The target was an acyl carrier protein from Pseudonocardiaceae.

Target sequence: MNAVVVERAGEIKELVCRVLEIEPEKVSDTDLFTDDLGADSMKLIELLANLEIEFDVEIDEDEIERLVNLRGVYDVLSAALDA

Starting nanobody, numbered sequentially along the chain: QVQLVESGGGLVQPGGSLRLSCAASGFTDDPDYELEMGWFRQAPGQGLEAVAAISLSNGNKYYADSVKGRFTISRDNSKNTLYLQMNSLRAEDTAVYYCAAVLISVYNPFKFKRYWGQGTLVTVSS

All structures were modeled, and all binding outcomes were predicted from them rather than measured.

Round 1 introduced F110Y in CDR3. With it in place, predicted binding was stronger than for the starting design. Phe110 had rested against the target's Leu44, Glu65, Leu67 and Val68. Tyrosine kept those contacts and added packing against target Thr34, along with hydrogen bonds to its side chain and to the backbone of Phe33 and Thr34. The hydroxyl probably supplied a polar anchor without costing the ring its fit. This became the best design so far.

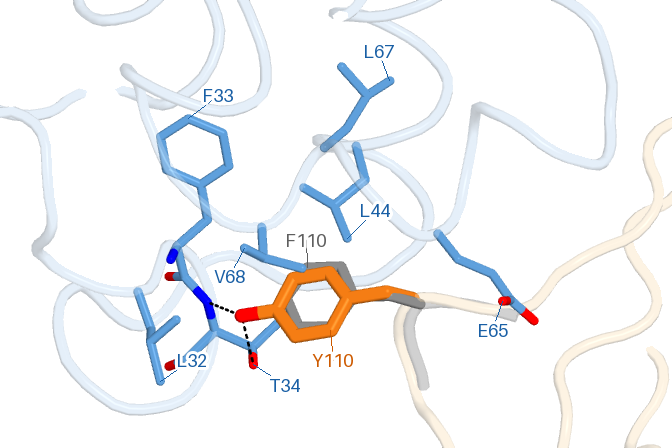
F110Y among target Phe33, Thr34, Leu44, Glu65, Leu67 and Val68, with the old side chain gray, the new one orange and target residues blue. The close-ups each come from a single predicted structure, whose polar contacts are dashed; a bond that most other predictions lack is treated as absent in the text.

Round 2, A53M in CDR2 versus the best design so far: equivalent predicted binding. Methionine lay against target Met42, as alanine had. The binder's Ala50 and Tyr62 gained contact with Met42 while Phe40 lost it, and contacts with target Ser41 disappeared. The changes may have offset one another, and the substitution was not kept.

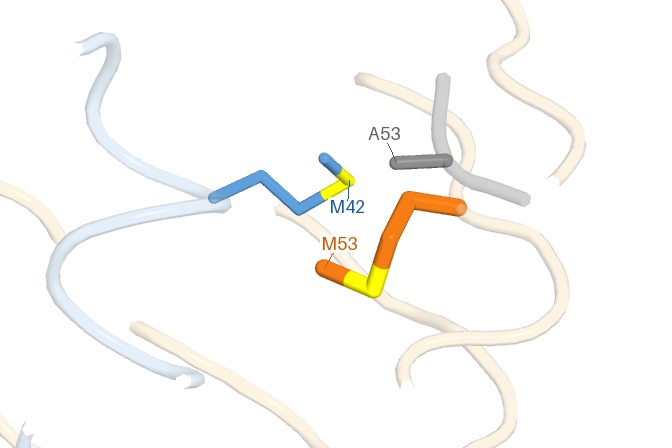
A53M beside target Met42.

In round 3, the binder carrying F112H and R114L in CDR3 was predicted to greatly underperform the best design so far. Phe112 had covered the target's hydrophobic Ile45, Leu48 and Ile64, whereas histidine met Ser41, Leu44 and Ile64. Leu114 reached target Ile45 but could not replace arginine's salt bridge to Glu52 or its hydrogen bond to the Ile59 backbone. Either substitution could have been responsible, and both were dropped.

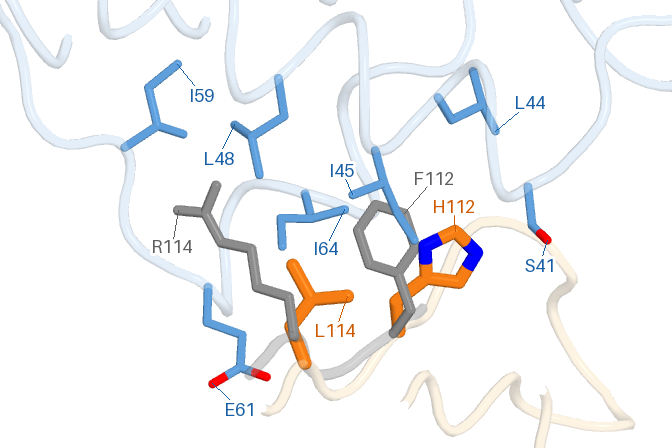
F112H and R114L near target Ser41, Leu44, Ile45, Leu48, Ile59 and Ile64.

Against the best design so far, round 4's Y110E and F112I variant lost heavily on predicted affinity. Glu110 still touched target Glu65 and Val68, but the hydrogen bonds to Phe33 and Thr34 were gone. Ile112 reached only target Ile45. Removing both rings probably left much of the hydrophobic surface uncovered, and the pair was discarded.

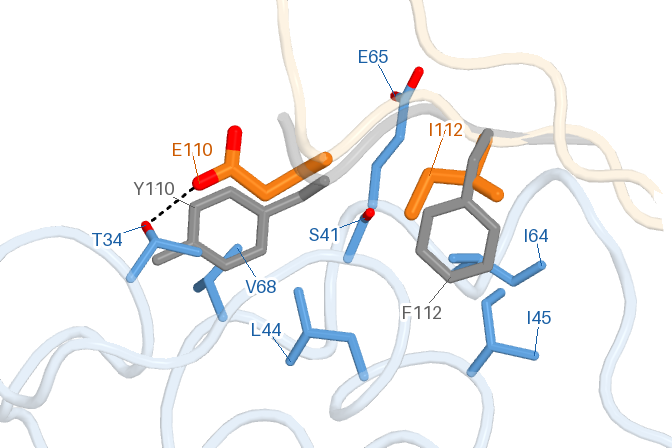
Y110E and F112I near target Thr34, Leu44, Ile45, Ile64, Glu65 and Val68.

In round 5, calculations indicated that N108E with K113Q, both in CDR3, strongly disfavored complex formation. Asn108 had only grazed target Glu65, and glutamate put a like charge beside it. Position 113 stayed at the fringe of target Glu61 but lost its positive charge. A poorer match to this acidic region was a plausible cause, and the binder's Tyr110 also lost its bond to target Phe33. Neither substitution was kept.

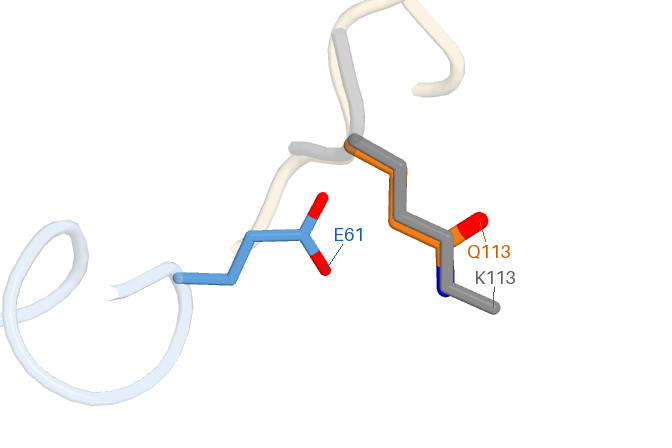
K113Q beside target Glu61.

Round 6 combined V102Y and K111R in CDR3. Predicted outcome: essentially no change in affinity. Tyr102 leaned on target Ile45 as valine had, and Arg111 formed a salt bridge with target Glu65 where lysine had simply packed. The added bridge brought no net benefit in this pairing, so the best design so far stood.

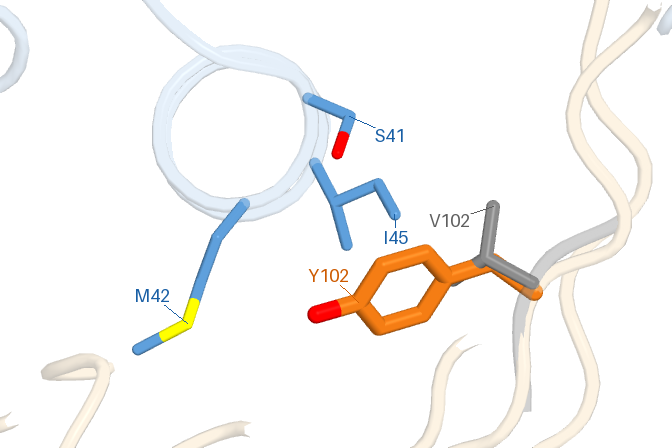
V102Y near target Ser41, Met42 and Ile45.

With F112S in place in round 7, modeled binding was weaker than for the best design so far. Serine only skimmed target Ile45 and Glu61, giving up the ring's packing against Ile45, Leu48 and Ile64. This isolated change suggested that hydrophobic coverage at position 112 mattered, and phenylalanine stayed.

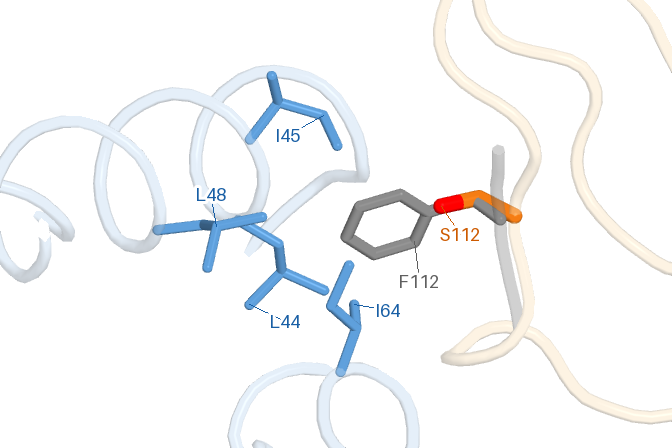
F112S facing target Leu44, Ile45, Leu48 and Ile64.

Round 8, Y62W in CDR2 versus the best design so far: about equal in predicted binding. Both rings made only glancing contact with target Lys43, so the larger one apparently found nothing more to hold. It was not adopted.

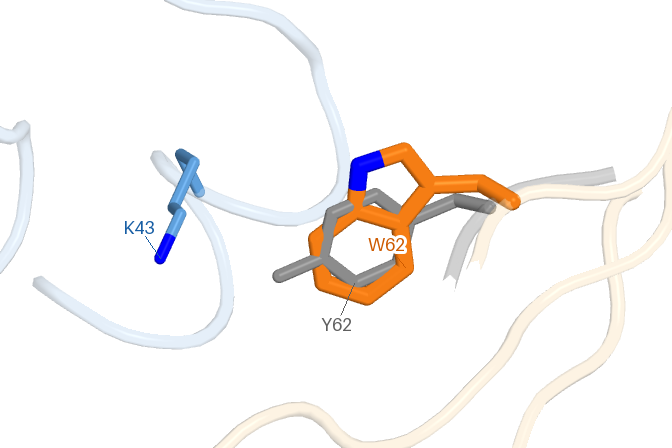
Y62W beside target Lys43.

In round 9, the binder carrying Y62P roughly matched the best design so far in computed binding. A marginal contact with target Lys43 gave way to an equally marginal one with Asp40. Position 62 seemed to contribute little in this design, and tyrosine was left in place.

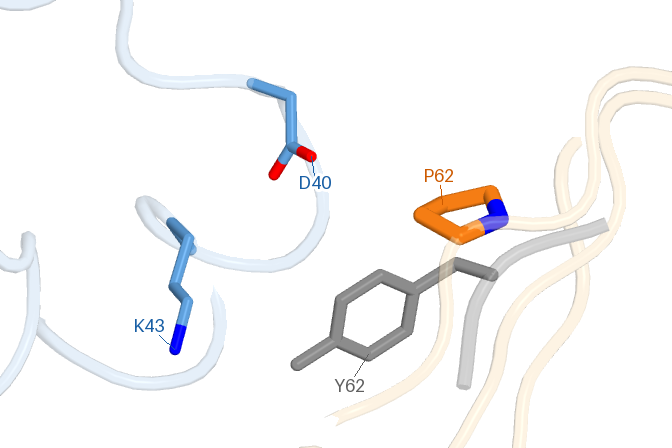
Y62P near target Asp40 and Lys43.

Against the best design so far, the F112P variant of round 10 lost by a wide margin on predicted affinity and was set aside. Proline made no lasting contact with the target. Nearby, the binder's Tyr110 lost target Leu44 and Leu67, and Arg114 lost its bond to the target's Ile59 backbone. Beyond removing the ring, proline may have distorted the loop, which would explain a larger penalty than serine's.

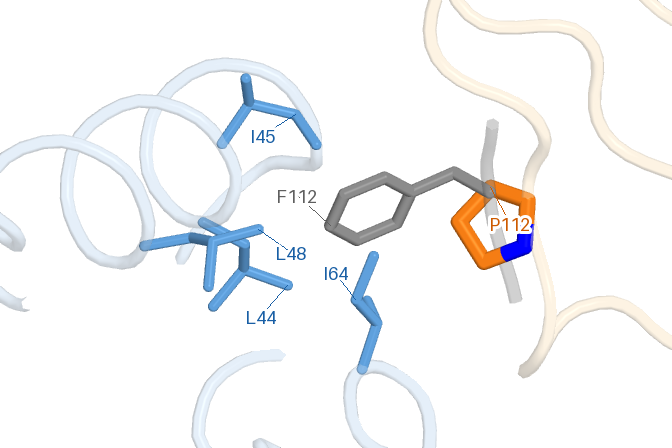
F112P facing target Leu44, Ile45, Leu48 and Ile64.

Calculations in round 11 indicated that V102K strongly disfavored complex formation. Lysine retained contact with target Ile45 and added a hydrogen bond to the Ser41 backbone, but the binder's Ile104, Tyr110 and Lys111 all lost contacts. Since bulky tyrosine had been tolerated alongside K111R, a charge next to hydrophobic Ile45 seemed a likelier problem than size. The substitution was dropped.

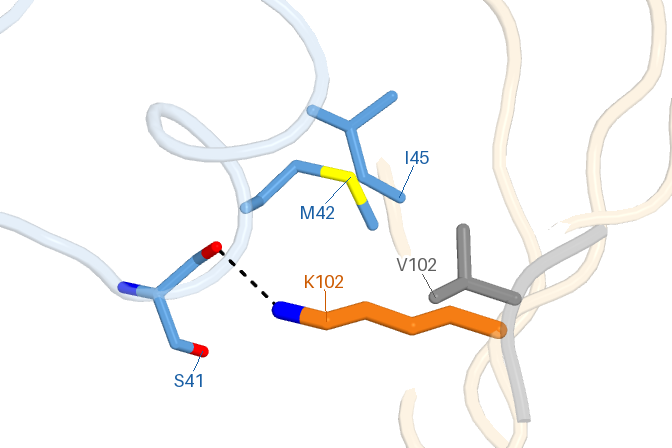
V102K near target Ser41, Met42 and Ile45.

Round 12 paired F112E with R114E. Predicted outcome: a large loss of affinity. Glu112 kept only target Ile64, while Glu114 lay against target Ile45 without arginine's links to Glu52 and Ile59. Carboxylates probably suited neither the hydrophobic patch nor its acidic border, and the pair was rejected.

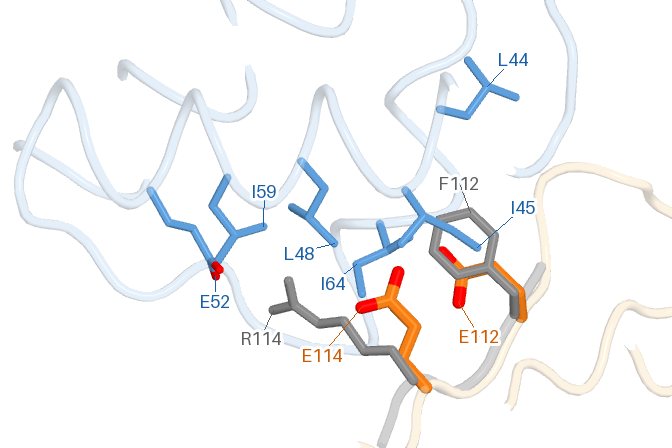
F112E and R114E near target Ile45, Leu48, Glu52, Ile59 and Ile64.

With N108R and R114Y in place in round 13, predicted binding was far weaker than for the best design so far. Arg108 gained a salt bridge to target Glu65. Tyr114 spread over target Ile45, Leu48 and Ile64 but lacked the polar links to Glu52 and Ile59, and the binder's Phe112 lost target Leu48. The new contacts apparently could not repay those losses, and neither substitution went forward.

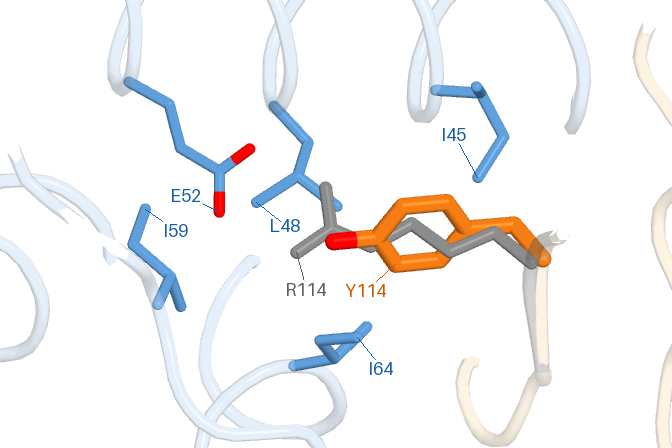
R114Y among target Ile45, Leu48, Glu52, Ile59 and Ile64.

Round 14 joined E36L in CDR1 with V102A. Against the best design so far, this variant won on predicted affinity. Leu36 traded glutamate's hydrogen bond to target Ser41 for packing against Met42, and the smaller Ala102 still touched target Ile45. The binder's Tyr62, Arg114 and Trp116 gained contact with target Met42, Ile64 and Ala49, respectively, although some packing elsewhere was lost. A less polar surface may have let the proteins settle together better, but neither substitution was tested alone. Both joined F110Y in the new best design so far.

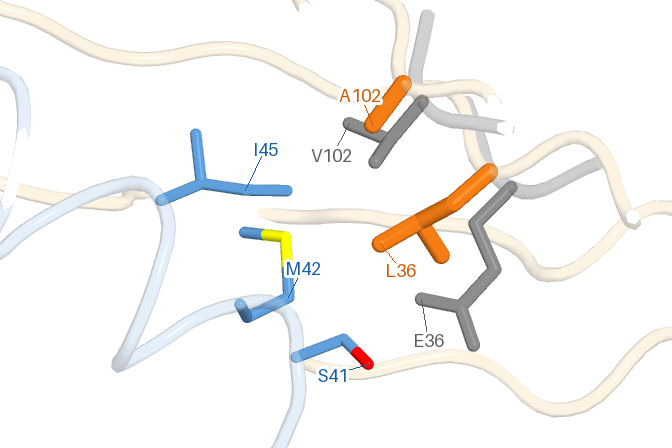
E36L and V102A near target Ser41, Met42 and Ile45.

In round 15, calculations indicated that I104R in CDR3 strongly disfavored binding relative to that new design. Isoleucine had only brushed target Ser41, whereas arginine packed against it and formed a hydrogen bond. However, the binder's Leu36 and Tyr62 came away from target Met42, and Arg114 from target Ile64. Accommodating the long, charged side chain may have disturbed more valuable packing, and it was not kept.

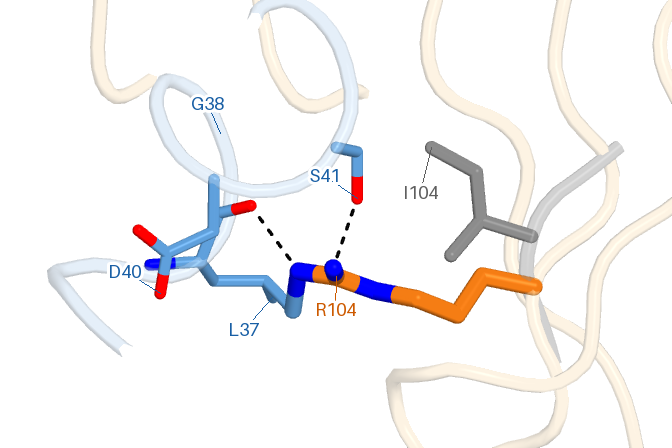
I104R near target Leu37, Gly38, Asp40 and Ser41.

Round 16 tested L36V with K111L. Predicted outcome: a steep drop in affinity. The shorter Val36 scarcely reached target Met42, and the binder's Tyr62 and Ala102 lost target Met42 and Ile45, respectively. Position 111 remained marginal to target Glu65 but was now neutral. Poorer packing, the missing charge or both could have been responsible, and the pair was dropped.

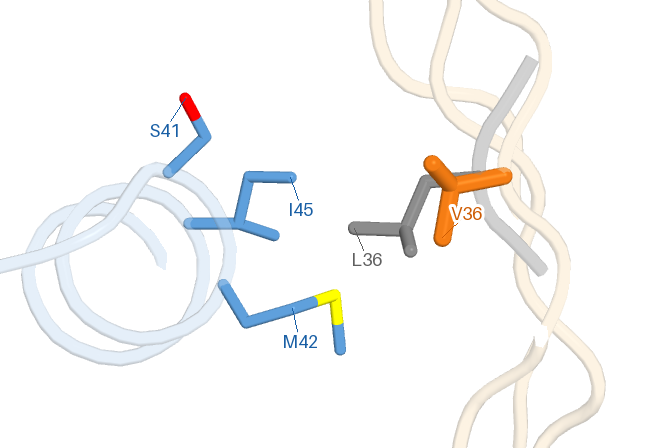
L36V near target Ser41, Met42 and Ile45.

With L36K and K111E in place in round 17, modeled binding was much weaker than for the best design so far. Lys36 hydrogen-bonded to target Ser41 and still touched Met42, but the binder's Tyr62, Ala102 and Arg114 lost hydrophobic contacts. Glu111 sat against target Glu65, where repulsion probably added to the cost. Both substitutions were discarded.

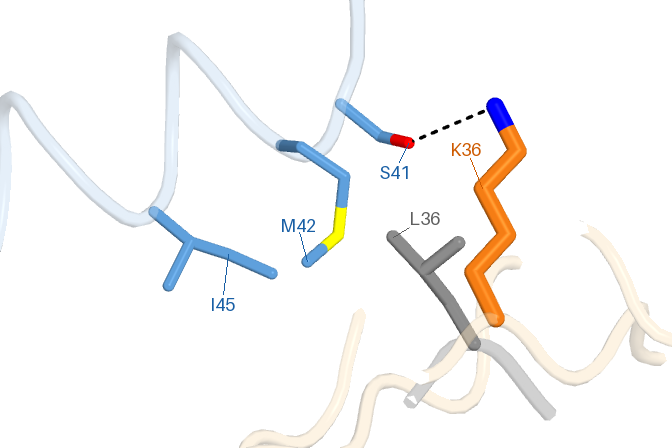
L36K near target Ser41, Met42 and Ile45.

Round 18, R114H versus the best design so far: weaker predicted binding. Histidine kept target Leu48 but lost Ile64, the Glu52 salt bridge and the Ile59 backbone bond. A new salt bridge from the binder's Lys113 to target Glu61 did not make up the difference. Arginine's reach and charge appeared to matter, and it was retained.

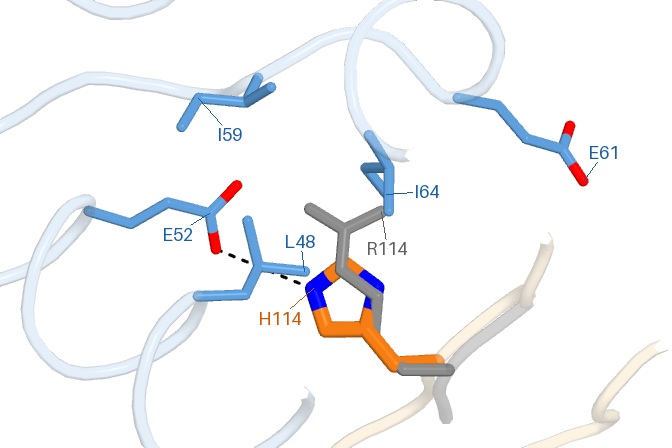
R114H near target Leu48, Glu52, Ile59, Glu61 and Ile64.

The best design overall came from round 14 and carried E36L, V102A and F110Y. It was predicted to bind far better than the starting nanobody, with a confidently modeled interface.

Final sequence: QVQLVESGGGLVQPGGSLRLSCAASGFTDDPDYELLMGWFRQAPGQGLEAVAAISLSNGNKYYADSVKGRFTISRDNSKNTLYLQMNSLRAEDTAVYYCAAALISVYNPYKFKRYWGQGTLVTVSS

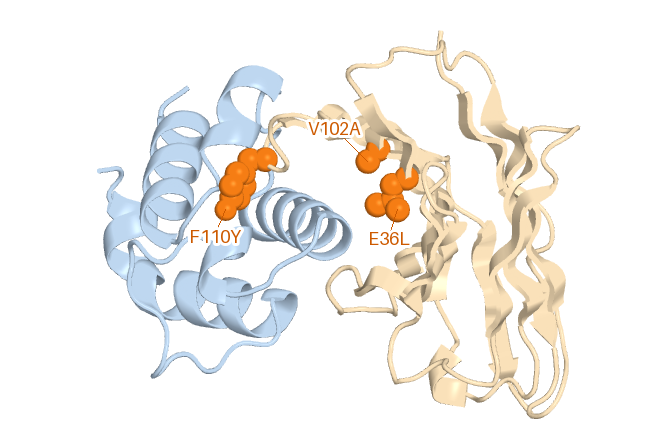
The final complex, with the target pale blue, the binder pale orange and the E36L, V102A and F110Y side chains as orange spheres.

The predictions favored a binder that covered the target's hydrophobic helical surface and made polar contacts at its edges. CDR3 carried much of this. Position 110 did best with tyrosine, whose ring packed while its hydroxyl reached toward target Phe33 and Thr34. Position 112 favored phenylalanine's nonpolar ring over target Leu44, Ile45, Leu48 and Ile64. Position 114 favored a long, positive arginine that reached target Glu52 and the Ile59 backbone. Around target Met42 and Ile45, the preferred pairing was the binder's hydrophobic Leu36 with a small Ala102. Framework Phe40, Leu48, Ala50 and Trp116 also touched the target but were never varied, while binder positions 53 and 62 tolerated the changes tried.

The predictions argued against small or polar residues or proline at binder position 112, lysine at 102 and arginine at 104. Acidic residues near target Glu65 also fared poorly, though they were tested only in pairs. An added hydrogen bond or salt bridge did not improve predicted binding when it came at the expense of the central packing or the existing polar anchors.